Minibinder variants against a Cicadellidae reelin domain-containing protein

Target, a reelin domain-containing protein from Cicadellidae (possibly a single domain): MTSVTNKAALWCALVHVVLSRPDGLPWPDSCESLSPGNNVPPQTGPMPFELSIDDNKITWDGCIYITIKGQEPEQFAGFMVQARDNKTGAVVGYFREADDVKLMNCFGKPENTAININYLPKDEVIMRWFPDNRYTGIVHIYATIAKDYMEQVYWLKQRTKPIKVTRSKDVFYE

Starting design, a minibinder of 63 residues: MTSLFEPLTPEILQANLQAYLNFRRDADPDSPKDRRRIASQVAYLRRFLTAEEIAEAERRHRR

Here is the predicted structure of the unmutated complex.
Amino acid sequence: MTSVTNKAALWCALVHVVLSRPDGLPWPDSCESLSPGNNVPPQTGPMPFELSIDDNKITWDGCIYITIKGQEPEQFAGFMVQARDNKTGAVVGYFREADDVKLMNCFGKPENTAININYLPKDEVIMRWFPDNRYTGIVHIYATIAKDYMEQVYWLKQRTKPIKVTRSKDVFYE
Amino acid sequence: MTSLFEPLTPEILQANLQAYLNFRRDADPDSPKDRRRIASQVAYLRRFLTAEEIAEAERRHRR
């Protein structure tokens, strides 16, 4: 058997891309739906992962650590994470780069959505969310989490408990 | 711009390989969790690469 992995992968990827793009028009905007856009329905039972936050109350100059963790031995390959205001549903705040995390811009606002940088099986991913300057309100963290890219198994818009964001202590004592 | 599931391309496969090599370099060999993650990532990469190709990439990465 010849070791032509790069050539075979290129040929398969080339044929795959051509066939998928013509028959797979862009799916509905994942920024709004948090759906992967693959026309595969989400799983309806409980996910084998935990979505957790380190705190439920911060000032706007703080941050929240968000953890996605597999319930051993379960692993996940992908995720798309946003914080949304509970009154308006608007995506608010921003993330910073972290291991296994890259950022994307939804609705014209920079870095407000965190996604996987690779499709490798992962046991745990930790990311940080920051409120916008002077934002106050209540948010939930929403995450769509995918177990396997090839089998397209995912859980849609899993939600954390609410996070209250309040005014910074450093703003005006007078 | 916003699909969670992108097609697997040679560029993405190379990025996955590089991410594995970076994790493998930093992993604790005495950690059962790290060993399991390495094994799972190798199993994933083996869908597209031979064991020899992965081993060669591992050798090159040490340099």

The site consisted mostly of target loops, supported by several strands. The binder's N-terminal loop lay against target Pro36 and Tyr149, and its first helix ran along target Asn118 to Leu120. Its second helix crossed target Pro121 and reached an acidic patch formed by Glu72, Asp100 and Asp123. All structures were computed, and each edit's effect was inferred from the predicted interface rather than measured. Each trial was compared with the baseline, meaning the best design up to that point.

Trial 1 put tryptophan in place of Leu4 and valine in place of Ala15, giving a better predicted binder. In the N-terminal loop, Leu4 had touched only target Pro36. With the binder repositioned, tryptophan also reached target Gly78, Phe79, Met80, Thr144 and Ala146, and its backbone hydrogen-bonded to Tyr119. Val15, in the first helix, only grazed the target. The wider nonpolar contact may have helped, but neither edit was tested alone. Both entered the baseline.

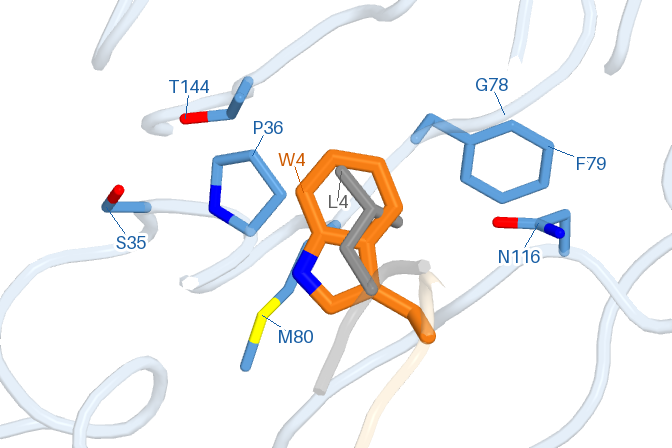
Tryptophan (orange, new) in place of Leu4 (gray, old), with target residues in blue, including Pro36, Phe79 and Thr144. Dashes in these pictures mark polar contacts in a single prediction; the text counts only contacts that most of the models share.

In trial 2, arginine in place of Leu45 ranked far lower. This second-helix leucine had rested against target Leu120, and the variant could not be placed with confidence. A long, charged side chain probably suited that nonpolar contact poorly. The baseline kept Leu45.

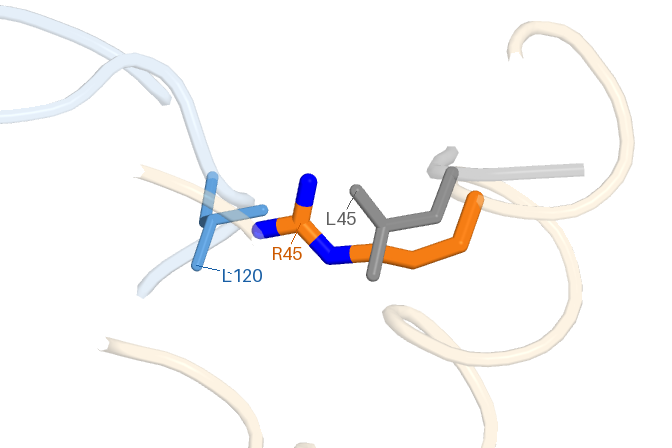
Arginine in place of Leu45, overlaid on the earlier pose beside target Leu120.

Trial 3, asparagine in place of Thr2, left predicted binding about the same. Threonine had touched target Pro28, whereas asparagine touched Pro36. The tip of the binder's loop apparently traded one proline contact for a comparable one, and the edit was not kept.

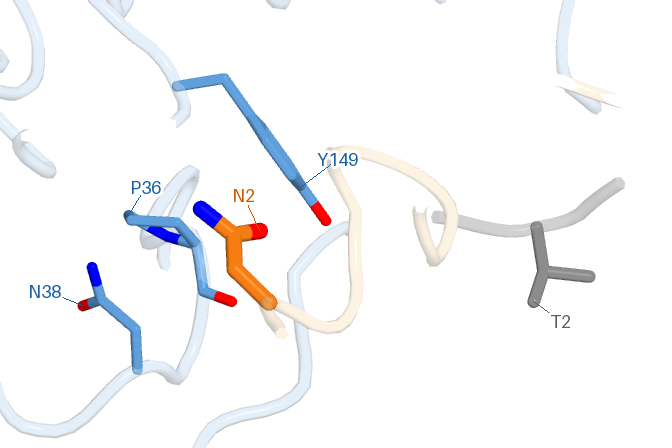
Asparagine in place of Thr2, with target Pro36, Asn38 and Tyr149.

Glycine in place of Glu6, in trial 4, was predicted to boost binding. The glutamate's backbone had hydrogen-bonded to target Tyr119 and Tyr149, which glycine only brushed. As the binder resettled, its Phe5 gained target Ala77 and Gly78, while its Trp4 exchanged target Ala146 for Ser35. Glycine's backbone freedom may have let these loop neighbours seat better. The edit was carried forward.

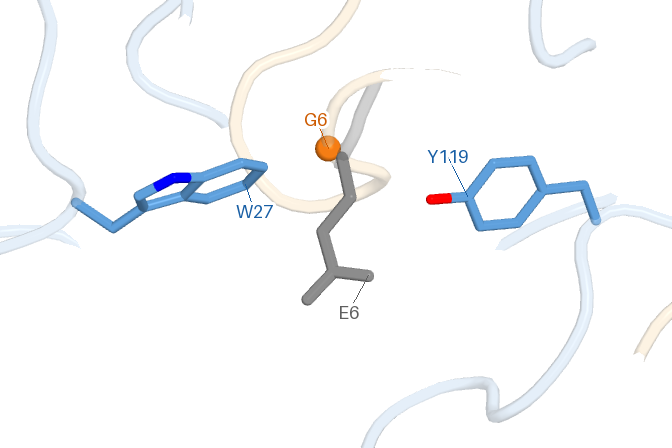
Glycine in place of Glu6, with target Trp27 and Tyr119.

Trial 5 combined methionine in place of Leu8, valine in place of Arg37 and serine in place of Leu45, and was a far poorer predicted binder. In the second helix, Arg37 had formed salt bridges with target Asp100 and Asp123, which valine could not replace, and Ser45 retained little contact with target Leu120. Met8, in the loop, still met target Tyr119 and added Tyr149. The helix edits therefore seemed the likelier causes. None of the three was kept.

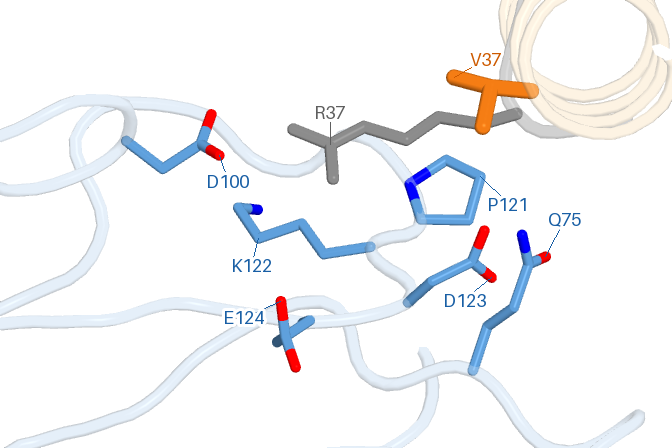
Valine in place of Arg37, with target Asp100, Lys122, Asp123 and Glu124.

With threonine in place of Ser3, trial 6 ranked lower. Serine had sat against target Pro36, but threonine only skimmed it. The binder moved, losing hydrogen bonds from Trp4 to target Asn116 and from the Phe5 backbone to target Tyr119. The branched side chain may have disturbed the loop's fit, and Ser3 stayed.

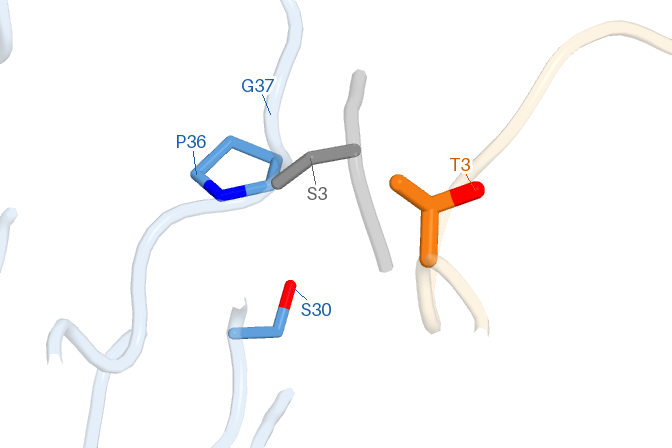
Threonine in place of Ser3, with target Ser30, Pro36 and Gly37.

Trial 7 put isoleucine in place of Leu8, leucine in place of Tyr20 and tryptophan in place of Arg37, which together were predicted to diminish binding sharply. No reliable pose emerged. In the baseline, Leu8 had touched target Tyr119, and Tyr20 in the first helix had grazed target Leu120. Removing Arg37's charge from the acidic patch was a plausible cause, though not an isolated one. The baseline stood.

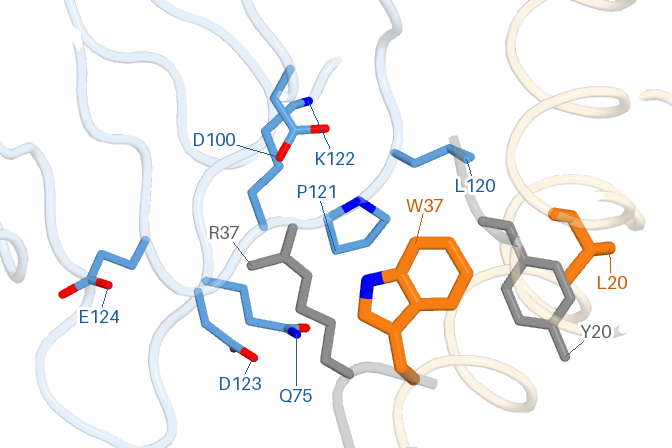
Tryptophan in place of Arg37 and leucine in place of Tyr20, with target Asp100, Leu120 and Asp123.

Trial 8, with serine in place of Trp4, was expected to be a weaker binder. Tryptophan had covered target Ser35, Pro36, Phe79 and Thr144 and hydrogen-bonded to Asn116. Serine offered only a hydrogen bond to the target's Pro36 backbone, and binder Phe5 slipped off target Ala77 and Gly78. This suggested that the loop needed some nonpolar bulk here, and serine was not adopted.

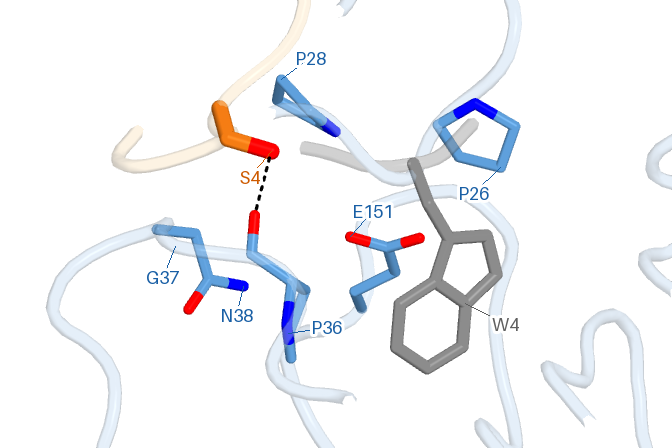
Serine in place of Trp4, with target Pro36, Gly37 and Asn38.

In trial 9, glycine in place of both Met1 and Phe5, with tyrosine in place of Gln41, ranked far lower. Phe5 had nestled among target Ala77, Gly78, Tyr119, Ala146 and Tyr149, whereas glycine made only backbone hydrogen bonds to target Asn38 and Gln152. In the second helix, Tyr41 preserved glutamine's packing but lost its hydrogen bond to the target's Pro121 backbone. Either loss could have mattered, while Met1 had made little contact to begin with. The edits were dropped.

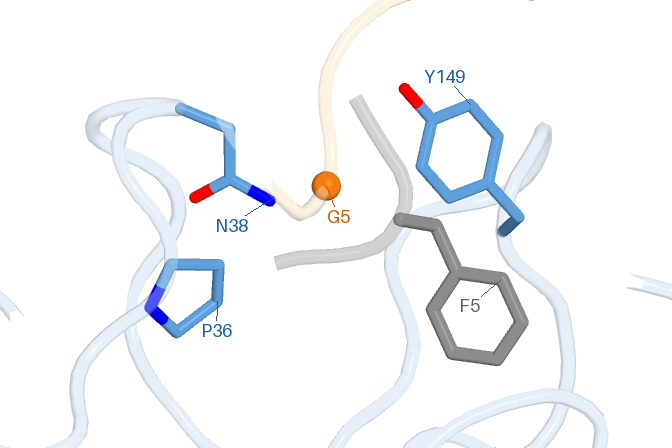
Glycine in place of Phe5, with target Pro36, Asn38 and Tyr149.

Serine in place of Phe48 made trial 10 a poorer predicted binder. Neither residue at this second-helix position touched the target consistently, so direct contacts did not explain the result. The binder did move, and its Leu8 left target Tyr119. Phe48 was retained.

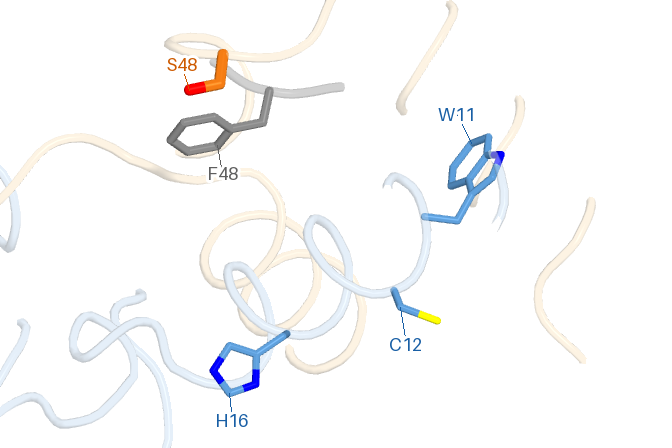
Serine in place of Phe48, with target Trp11, Cys12 and His16.

Trial 11 had lysine in place of Arg36, glutamate in place of Gln41 and methionine in place of Arg47, and was expected to be a much weaker binder. Its placement was uncertain. Along the baseline's second helix, Arg36 had paired with target Glu72, Gln41 had hydrogen-bonded to the target's Pro121 backbone, and Arg47 had brushed target Met150. Charged glutamate cannot donate that hydrogen bond, which offered one possible explanation. The baseline was unchanged.

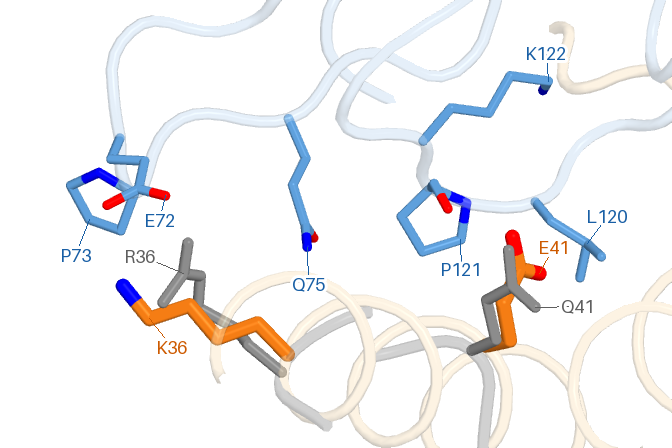
Glutamate in place of Gln41 and lysine in place of Arg36, overlaid on the earlier pose with target Glu72, Pro73 and Pro121.

Trial 12 put leucine in place of Trp4, methionine in place of Leu8 and phenylalanine in place of Arg36, and ranked higher. Leu4 covered less than tryptophan had, but in the new pose it lay against target Gly78 and Phe79, with a backbone hydrogen bond to Asn116. Met8 maintained the contact with target Tyr119. Phe36 gave up the salt bridge to target Glu72 and rested on Pro73 and Gln75, plausibly because aromatic rings stack well against proline. No single edit could be credited, and all three entered the baseline.

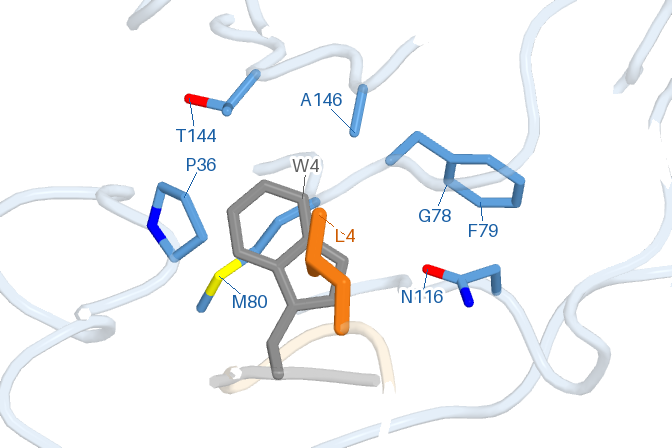
Leucine in place of Trp4, with target Gly78, Phe79 and Asn116.

In trial 13, aspartate in place of Ser3 and methionine in place of Arg37 were predicted to diminish binding greatly. Ser3 had held the target's Pro36 backbone through hydrogen bonds, whereas aspartate only grazed target Asn38 and Gln152. Met37 still lay along target Lys122 but could not form salt bridges with Asp100 and Asp123. Both edits removed polar interactions, so either may have contributed. Neither was kept.

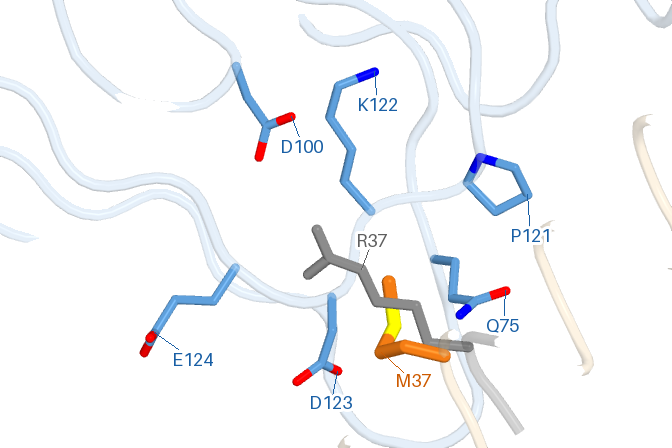
Methionine in place of Arg37, with target Asp100, Lys122 and Asp123.

Glutamine in place of Phe5 and histidine in place of Tyr44 made trial 14 a far poorer predicted binder. Gln5 found target Ile115 and Asn116 and stayed on Tyr119, but abandoned the ring's other partners, including Ala77, Ala146 and Tyr149. In the second helix, His44 touched the same target residues as tyrosine had. That pointed to position 5 without proving it responsible, and the baseline remained.

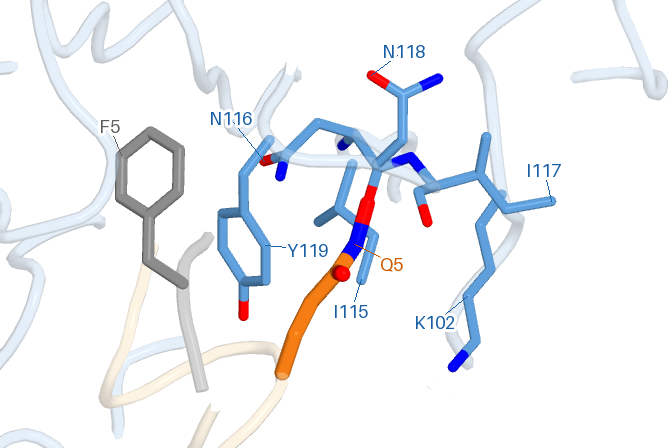
Glutamine in place of Phe5, with target Ile115, Asn116 and Tyr119.

Trial 15, with asparagine in place of Phe5 and glutamate in place of Arg37, ranked far lower. There was no dependable pose to inspect. Asparagine removed the ring that had sat by target Tyr119 and Tyr149, and glutamate would have faced like charges at target Asp100 and Asp123. Both were plausible liabilities, and both were discarded.

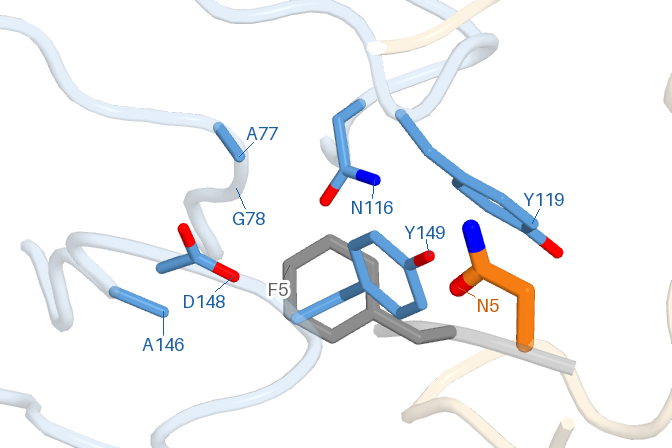
Asparagine in place of Phe5, overlaid on the earlier pose with target Ala77, Tyr119, Ala146 and Tyr149.

Trial 16 put serine in place of Phe36 and methionine in place of Ser40, and was expected to be a much weaker binder. Ser36 lost the contacts with target Pro73 and Gln75. One helical turn away, Met40 touched target Gln75, Pro121 and Lys122 but lacked serine's hydrogen bond to Gln75. Lost packing, the missing bond or added bulk may have displaced the binder. Neither edit was carried forward.

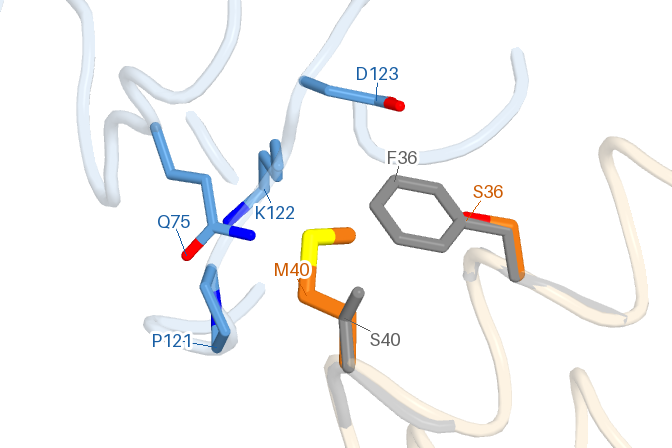
Methionine in place of Ser40 and serine in place of Phe36, with target Gln75, Pro121 and Lys122.

The best design overall came from trial 12: MTSLFGPMTPEILQVNLQAYLNFRRDADPDSPKDRFRIASQVAYLRRFLTAEEIAEAERRHRR

It ranked far higher than the start, and its interface was predicted with confidence. It differed by Gly6, Met8, Val15 and Phe36, position 4 having returned to leucine.

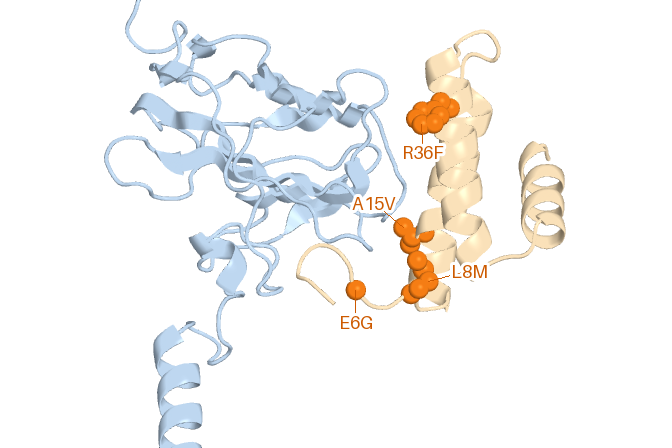
The final complex, with the target pale blue, the binder pale orange and side chains that differ from the start as orange spheres.

In the binder's N-terminal loop, the predictions favored a small hydrogen-bonding serine at position 3 against target Pro36, leucine or tryptophan at 4 by target Phe79, and phenylalanine at 5 among target Ala77, Tyr119 and Tyr149. They also favored flexible glycine at 6, followed by a nonpolar residue at 8 on target Tyr119.

Along the second helix, they favored positively charged Arg37 facing target Asp100 and Asp123, hydrogen bonds from Ser40 and Gln41 to target Gln75 and Pro121, and packing by Tyr44 and Leu45 on target Leu120. Phenylalanine was accommodated at 36. Much of this evidence came from combined edits, so individual contributions remained uncertain.

Single edits argued against threonine at binder position 3, serine at 4 or 48, and especially arginine at 45. Every variant that replaced binder Phe5, Arg37 or Gln41 was a far poorer predicted binder, although each also carried other edits.